Starting design, a nanobody: QVQLQESGGGLVQAGGSLRLSCTASGRTSSIRAMGWFRQAPGKDREFVAAIRLRSGITDNAGSVKGRFTISRDNAKNTVYLQMNSLKPEDTAVYYCAAFNFVLDTIEEEADYWGQGTQVTVSS

Its target, the addiction module toxin RelE from Lactobacillaceae: MERPKFRAYRRPNGRREFVDYFQSLPPKEQSKLQAVIETVEEKGIEIASRLLLVKKIDKNLYELRSRQGTDYQRALYFHVVDNDYLITHGFSKKTNRTPQREINHAIDLRAEFYRRYRSGNYERP

Co-folded model of the target and the binder:
């Protein structure tokens, strides 16, 4: 019933990697990626999966999927609690395969988040 | 290079209404969301409401839900906060904020701030 709520993960040094990625994109790619995220928020994860807007990558690791022009935009995210989701980072690719280095990075950031979250050093959004 | 100008603050009786306005000027093309925060004397600044300028999606703090409505006029680079059923606890300086990114309309992520406008609700 509750719609998913996405936020960008903030690292201990204050950096939000997804924000940096998003802002590096051309305006049309920014607008499309924002619209994809908003569609997932509106329709929910189950419907978004059937619309091929999200994909499960690994246990509690998922991919937001956007395309504008010849490039694919991707963002990796995970579930925190209730309807809260954190986007670890984004990347662009020219092929269908998600590079293993990006998956590994998202897993590392998720682990970083959970260490802070369990110790009370990360405020829930 | 972006300036935010609030207006519409003032003194009002409890149960009354006010409408705040915030107009952005300068290099506004990067702004993707705008919103309102407030700070009462002796308290931390808190989120009130935000609107994503292209989609119109809004978010409201629980304490003002159903009483305050945020809206936009993109042609004028202006957002409005309609405040109804005002209570003395709504008394605060209200600040407009603008964001270059829509997913985190929290205080720490505001890219631009206005100077604030005082709202005082008398009992």
């Amino acid at each position: 019933m509750e719609r998913p709520k996405f936020r960008a993960y903030r690292r201990p040094n204050g950096r939000r990697e997804f924000v940096d990625y998003f802002q590096s994109l051309p305006p049309k790619e920014q607008s499309k990626l924002q619209a994809v995220i908003e569609t997932v928020e509106e329709k929910g994860i189950e419907i978004a999966s059937r619309l091929l807007l999200v994909k499960k990558i690994d246990k509690n690791l998922y991919e937001l999927r956007s395309r504008q022009g010849t490039d694919y935009q991707r963002a990796l995210y995970f579930h925190v609690v209730d309807n809260d989701y954190l986007i670890t980072h984004g990347f662009s690719k020219k092929t269908n395969r998600t590079p293993q280095r990006e998956i590994n990075h998202a897993i590392d950031l998720r682990a970083e988040f959970y260490r802070r979250y369990r110790s009370g050093n990360y405020e829930r959004p | 290079q972006v300036q935010l100008q609030e207006s519409g603050g003032g003194l009002v009786q409890a149960g009354g209404s006010l409408r705040l306005s915030c107009t952005a000027s300068g290099r506004t093309s990067s702004i993707r969301a705008m919103g309102w925060f407030r700070q009462a004397p002796g308290k931390d600044r808190e989120f009130v409401a935000a609107i994503r300028l292209r989609s119109g999606i809004t978010d409201n703090a629980g304490s003002v839900k159903g009483r305050f409505t945020i809206s936009r006029d993109n042609a004028k680079n202006t957002v409005y906060l309609q405040m109804n059923s005002l209570k003395p606890e709504d008394t605060a300086v209200y600040y407009c904020a603008a964001f270059n990114f829509v997913l985190d309309t929290i205080e720490e992520e505001a890219d631009y701030w206005g100077q604030g406008t005082q709202v005082t609700v008398s009992s």

The nanobody sits on RelE using all three binding loops. In CDR1, Arg32 lies against the target's Phe22 and Gln34. CDR2 faces the acidic helix residues Glu38 and Glu41. CDR3 lays Phe101 and Leu103 on a hydrophobic patch of Phe6, Phe18, Val19, Phe22 and Ile37, while its Asp104 and Glu109 pair with target arginines. Numbering is sequential along each chain and follows no antibody scheme.

All structures and binding effects here are computed, and experiments would be needed to confirm them. Each variant is compared with its parent, the best design up to that point.

## Variant 1: position 32

The first mutation takes arginine 32 to aspartate. The arginine rests on the target's Phe22 and hydrogen-bonds to Gln30 and Gln34. Grafting aspartate onto the parent greatly loosens its predicted grip, and the parent is kept. No reliable pose emerges. Aspartate is probably too short to replace those contacts, and it brings negative charge near an acidic helix.

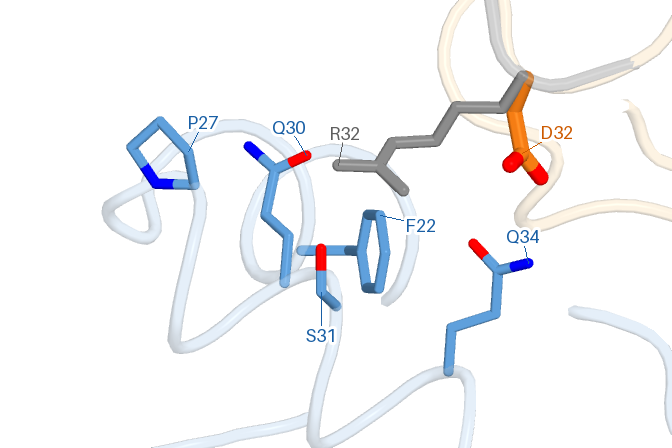
Arginine 32 to aspartate, overlaid on the parent's pose near Phe22, Gln30 and Gln34, with the old side chain gray, the new one orange and target residues blue. Only one of the repeated predictions is pictured each time, with dashes for its possible hydrogen bonds; the text follows the consensus of the predictions, so the two can differ.

## Variant 2: positions 52, 57 and 109

This variant changes arginine 52 to serine, isoleucine 57 to tyrosine and glutamate 109 to leucine. Arg52 forms salt bridges with the target's Glu38 and Glu41, Ile57 leans on Glu38, and Glu109 pairs with Arg10 and Arg16. The combination is likely detrimental to binding and is dropped. The pose shifts: Tyr57 meets Lys5, which Ser52 only grazes, and Leu109 just brushes Val19. Losing charge pairs in both loops is a plausible cost, though the mutations cannot be separated here.

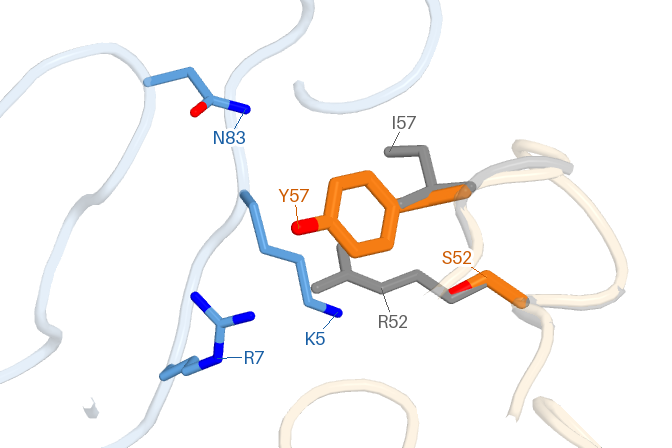
Isoleucine 57 to tyrosine and arginine 52 to serine near the target's Lys5 and Arg7, with the parent overlaid on the new pose.

## Variant 3: position 57

Isoleucine 57 to tyrosine is now made alone, replacing the side chain that lies against the target's Glu38. Binding probably deteriorates, so isoleucine stays. The ring contacts Lys5, and the binder's Asp59 gains a salt bridge to that lysine, but Glu109 loses its bridge to Arg10. Accommodating the ring in this pose may cost contacts elsewhere.

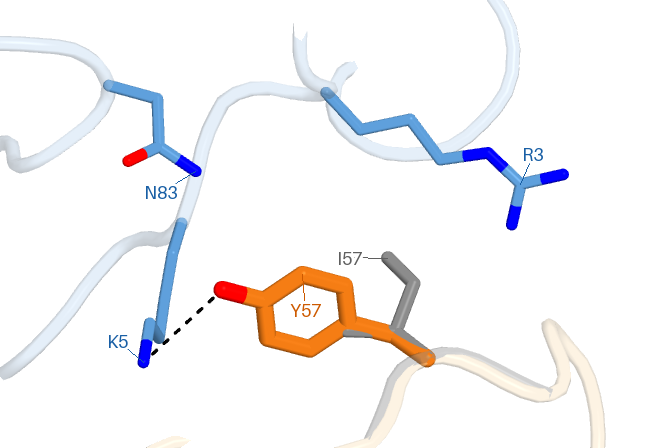
Isoleucine 57 to tyrosine near the target's Arg3 and Lys5, with the parent overlaid on the new pose.

## Variant 4: position 59

The mutation is aspartate 59 to serine, at a CDR2 position with no lasting target contact. It is predicted to reduce affinity sharply and is not retained. Serine makes no steady contact either, so direct contacts do not explain the loss. Longer-range attraction between the aspartate and the target's Lys5 is one possibility.

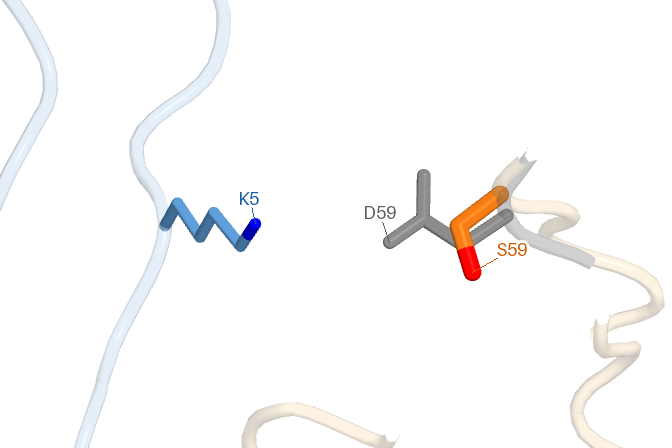
Aspartate 59 to serine, shown with the target's Lys5.

## Variant 5: position 103

Leucine 103, which sits against the target's Phe6 and Ile37, is changed to phenylalanine. Swapped into the parent, it strongly boosts predicted binding, and this variant becomes the parent. The ring reaches Phe18, Val19, Phe22 and Ile37, and its backbone hydrogen-bonds to the backbone of Ala8. The pose shifts, with the binder's Arg32 replacing Arg52 as the salt-bridge partner of Glu38. A broad, rigid ring probably fits the hydrophobic patch more closely.

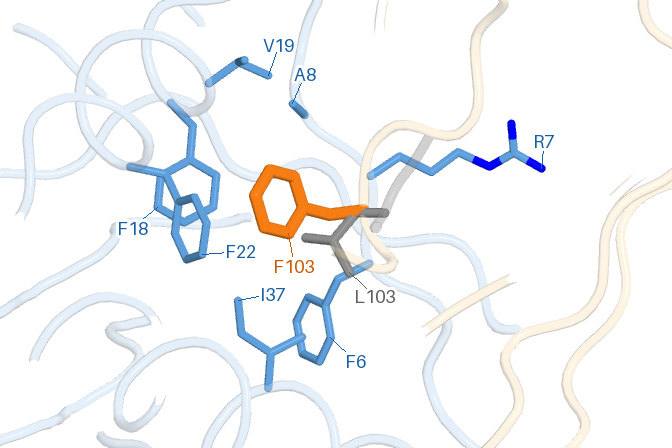
Leucine 103 to phenylalanine among the target's Phe6, Ala8, Phe18, Val19, Phe22 and Ile37.

## Variant 6: position 103

Next comes phenylalanine 103 to valine, removing the ring that spans the patch from Phe18 to Ile37. Predicted binding holds about level, and the parent keeps phenylalanine. Valine touches the target's Phe6, Phe18 and Ile37 without the backbone bond to Ala8. The binder's Phe101 picks up Phe18 and Val19, which may partly compensate.

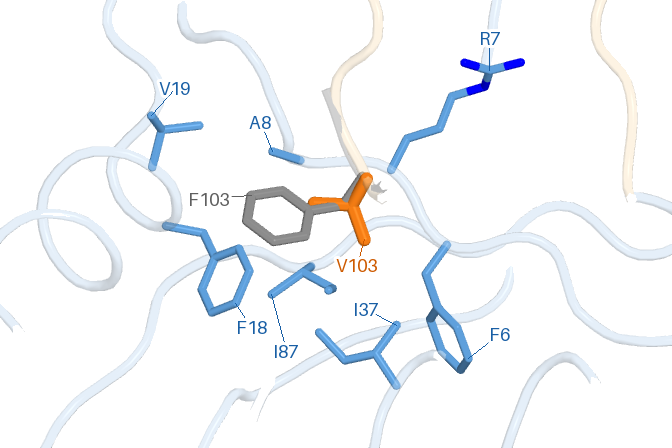
Phenylalanine 103 to valine, with the target's Phe6, Phe18 and Ile37.

## Variant 7: position 102

Here valine 102, whose backbone hydrogen-bonds to the target's Gln34, is changed to asparagine. The modelled grip becomes much looser, and valine is kept. Asn102 only skims Gln34 and Glu41, the pose moves, and the binder's Glu109 loses its salt bridge to Arg16. Valine's branched, nonpolar side chain may help seat CDR3 against the helix in a way that a polar amide cannot.

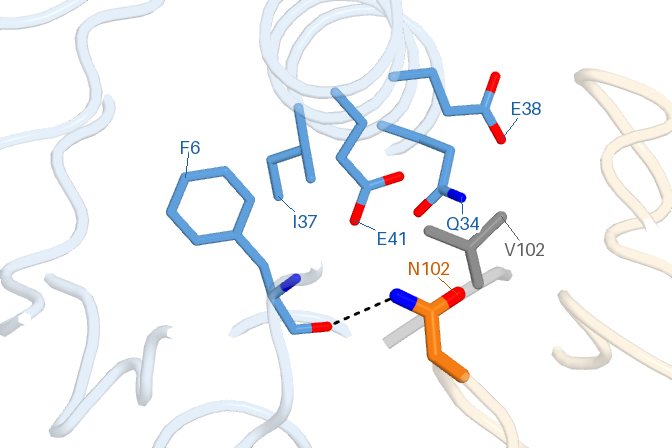
Valine 102 to asparagine beside the target's Gln34, Ile37, Glu38 and Glu41.

## Variant 8: position 57

Isoleucine 57, now lying against the target's Arg3, Lys5 and Glu41, is changed to tryptophan. The mutation is likely neutral for binding and is not carried forward. Tryptophan keeps those neighbors, adds Pro4 and Asn83, and hydrogen-bonds to the Pro4 backbone, while the binder's Arg52 loses contact with Lys5. The current pose seems to have room for a large ring, but extra contact brings no clear gain.

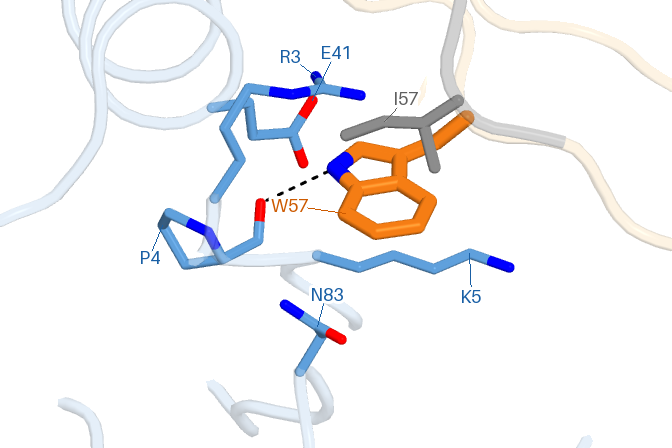
Isoleucine 57 to tryptophan near the target's Arg3, Pro4, Lys5, Glu41 and Asn83.

## Variant 9: position 55

This mutation takes serine 55 to phenylalanine. The serine nestles against the target's Glu41, with a backbone hydrogen bond to Arg3. Binding probably deteriorates a great deal, and the parent stands. Phe55 lies on Glu38 and Glu42, the bond to Arg3 disappears, and the binder's Arg32 loses its salt bridge to Glu38. A bulky hydrophobic ring appears to crowd this acidic surface.

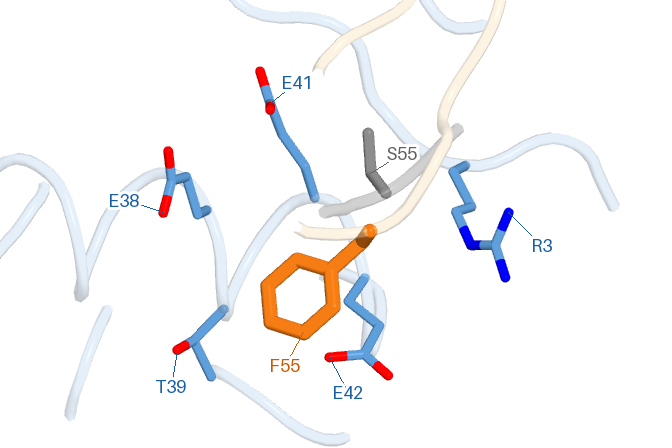
Serine 55 to phenylalanine, with the target's Arg3, Glu38, Glu41 and Glu42.

## Variant 10: position 103

Phenylalanine 103 to methionine replaces the ring on the target's Phe18, Val19, Phe22 and Ile37 with an unbranched chain. The computed effect is a large reduction in affinity, so phenylalanine remains. Methionine keeps only Phe18 and Ile37 and lacks the bond to Ala8. Phe101 moves in as it does with valine, so contacts explain little of the difference between those two variants. Methionine's greater flexibility may make it costlier to hold in place.

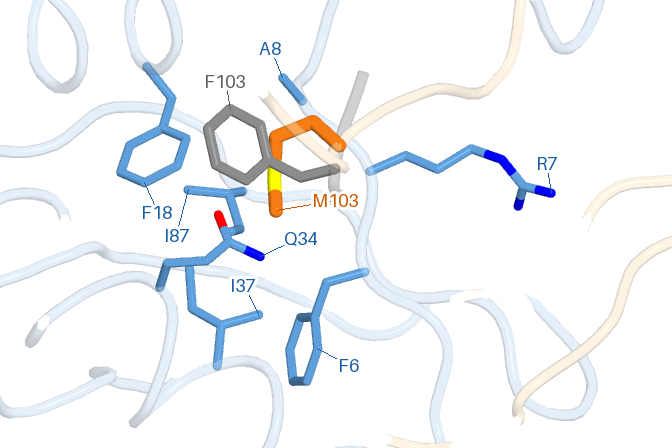
Phenylalanine 103 to methionine near the target's Ala8, Phe18 and Ile37.

## Variant 11: positions 52, 100 and 103

The mutations are arginine 52 to methionine, asparagine 100 to tyrosine and phenylalanine 103 to asparagine. Arg52 pairs with the target's Glu41 and bonds to the Phe6 backbone, the Asn100 backbone bonds to Gln34, and Phe103 covers the hydrophobic patch. Together the changes severely impair predicted binding and are discarded. No dependable pose is found. Removing a salt bridge while making a hydrophobic anchor polar could account for this, but no single mutation can be blamed.

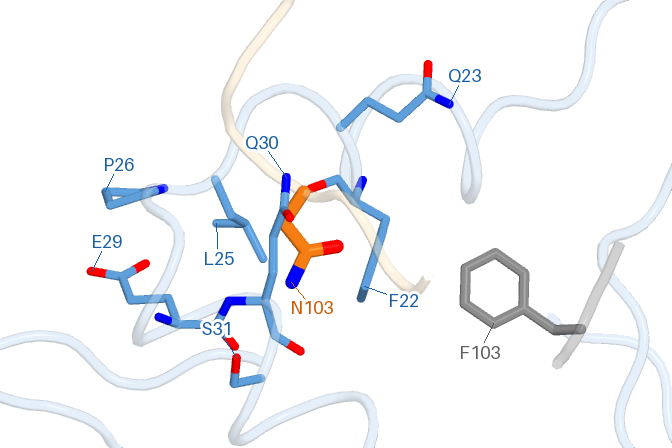
Phenylalanine 103 to asparagine, overlaid on the parent's pose, with the target's Phe22, Gln23 and Gln30.

## Variant 12: position 32

Arginine 32, which now lies along the target's Gln34 and forms a salt bridge with Glu38, is changed to methionine. Predicted binding worsens greatly, and arginine is retained. As with aspartate, the model finds no convincing pose. Methionine offers much of arginine's length, which suggests that the charged, hydrogen-bonding tip is what matters.

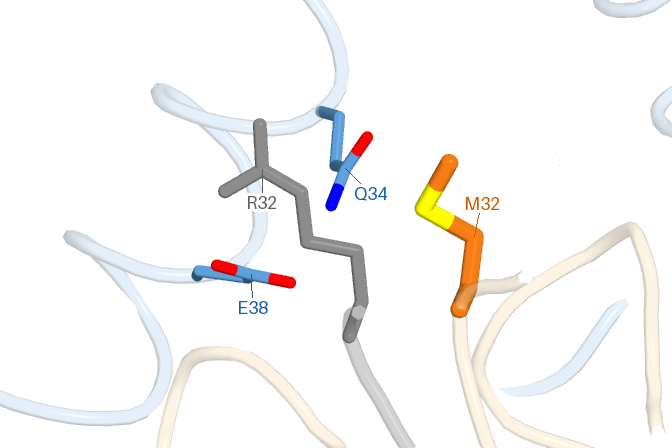
Arginine 32 to methionine beside the target's Gln34 and Glu38.

## Variant 13: position 101

Phenylalanine 101 to tyrosine adds a hydroxyl to the ring resting on the target's Phe22. Grafting it onto the parent improves the predicted grip, and the variant becomes the new parent. Tyrosine keeps Phe22 and also reaches Gln23. The position probably lies at the rim of the patch, where a polar tip can be accommodated.

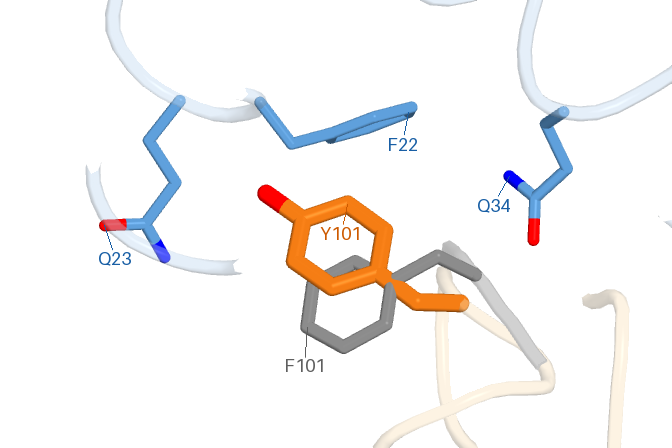
Phenylalanine 101 to tyrosine, with the target's Phe22 and Gln23.

## Variant 14: positions 31, 55 and 103

This variant combines isoleucine 31 to valine, serine 55 to alanine and phenylalanine 103 to leucine. Ile31 has no steady target contact, Ser55 meets Arg3 and Glu41, and Phe103 touches Arg7 and the hydrophobic patch while bonding to Ala8. The set is likely very detrimental to binding and is rejected. Val31 stays clear of the target and Ala55 adds Glu42. Leu103 touches Phe6, Phe18 and Ile37 without the Ala8 bond, and the binder's Asn100 loses its bond to Gln34. The losses cluster in CDR3, hinting at position 103 without isolating it.

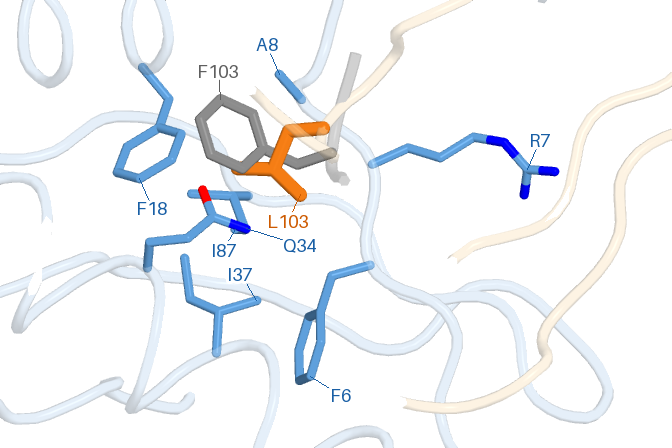
Phenylalanine 103 to leucine among the target's Phe6, Ala8, Phe18 and Ile37.

## Variant 15: position 103

Phenylalanine 103 to leucine is now made alone, removing the same ring from the same patch. Binding probably deteriorates, though less than with the triple mutation, and the parent is unchanged. Leucine touches only the target's Phe18, and the binder's Asp104 and Ile106 no longer lie against Arg16. The ring seems to steady the neighboring stretch of CDR3 better than leucine does.

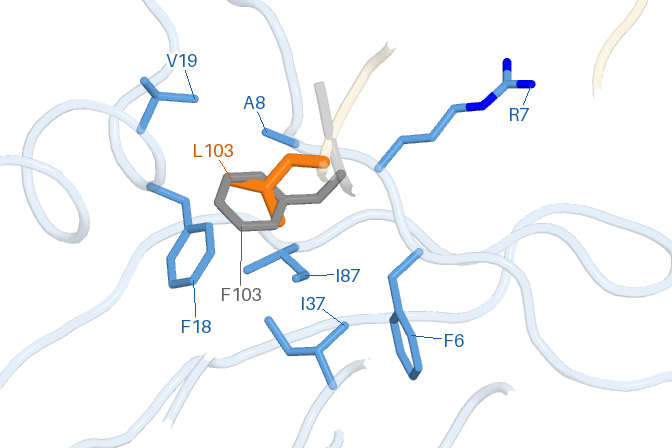
Phenylalanine 103 to leucine, shown with the target's Phe18, Val19 and Ile37.

## Variant 16: positions 55, 101 and 109

Here serine 55 to alanine joins tyrosine 101 to leucine and glutamate 109 to aspartate. Ser55 contacts the target's Arg3 and Glu41, Tyr101 lies on Phe22 and Gln23, and Glu109 pairs with Arg16. The combination is predicted to enhance affinity, and all three mutations pass into the new parent. Ala55 adds Glu42, Leu101 keeps Phe22, and Asp109 preserves the salt bridge. The binder's Val102 gains Ile37, and the bond to the Ala8 backbone passes from Phe103 to Asp104. Smaller side chains may let the loops settle more snugly, but the credit belongs to the set.

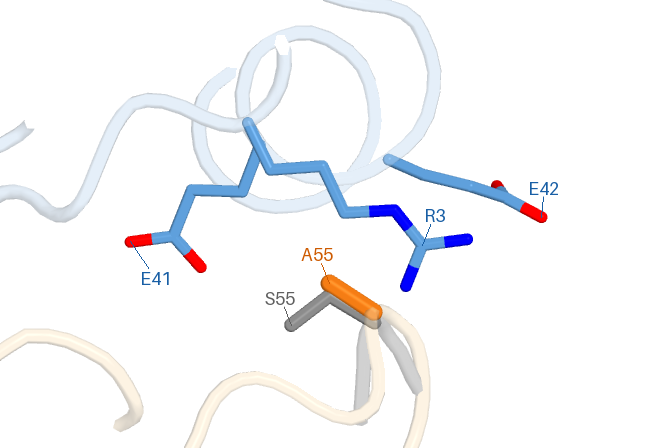
Serine 55 to alanine beside the target's Arg3, Glu41 and Glu42.

## Variant 17: position 108

Glutamate 108 to aspartate shortens a CDR3 side chain that only grazes the target's Arg10. Swapped into the parent, it greatly impairs predicted binding, so glutamate stays. Asp108 has no steady contact, the binder's Arg54 switches its salt bridge from Glu42 to Glu38, and Val102 leaves Ile37. So faint a contact hardly explains so large a loss, and an effect on loop shape is possible.

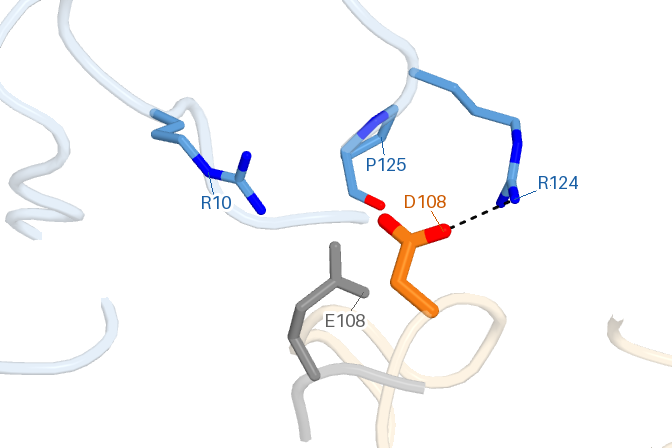
Glutamate 108 to aspartate near the target's Arg10, Arg124 and Pro125, with the parent overlaid on the new pose.

## Variant 18: position 103

Phenylalanine 103 to glycine removes the side chain lying on the target's Ala8, Phe18 and Phe22. Predicted binding worsens sharply, and the parent is kept. The complex has no trustworthy pose. Glycine presumably leaves the patch uncovered and makes CDR3 more mobile.

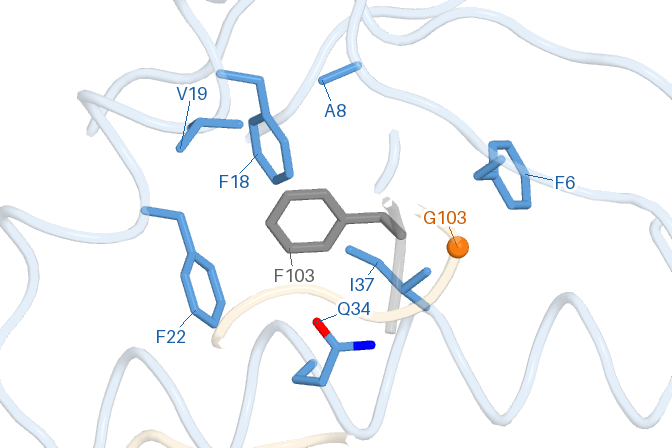
Phenylalanine 103 to glycine, with the target's Ala8, Phe18, Phe22 and Ile37.

## What the target asks of a binder

The best design overall is variant 16: QVQLQESGGGLVQAGGSLRLSCTASGRTSSIRAMGWFRQAPGKDREFVAAIRLRAGITDNAGSVKGRFTISRDNAKNTVYLQMNSLKPEDTAVYYCAAFNLVFDTIEEDADYWGQGTQVTVSS

It differs from the start by serine 55 to alanine, phenylalanine 101 to leucine, leucine 103 to phenylalanine and glutamate 109 to aspartate. Its interface is modelled with confidence, and its predicted binding is far better than that of the starting design.

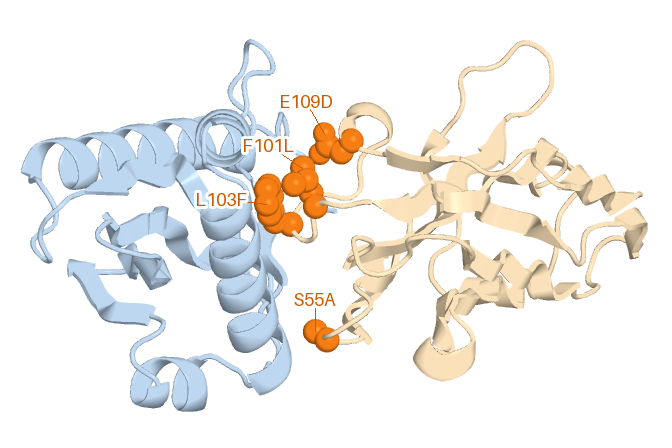
The final complex, with the target pale blue, the binder pale orange and the side chains that differ from the start as orange spheres.

The predictions favor a hydrophobic CDR3 center flanked by complementary charges. Position 103 does best with phenylalanine against the target's Phe18 and Phe22. Valine is roughly its equal in the one parent tested, whereas leucine, methionine and glycine fall short. Beside it, Val102 meets the target's helix, and position 101 covers Phe22 with tyrosine or, in the final combination, leucine.

On the acidic helix, the models favor arginine at binder position 32 facing Glu38, with Arg52 and Arg54 pairing with Glu41 and Glu42. Position 55 suits a small residue, and extra bulk at 57 earns nothing. Opposite the target's basic residues, acidic side chains are favored: Asp59 by Lys5 and Arg7, Asp104 and Asp109 by Arg16, and Glu108 near Arg10.

The predictions argue against removing the charge at 32 or 59, placing a large ring at 55, making 102 polar or shortening 108, even where the original side chain seems to touch very little.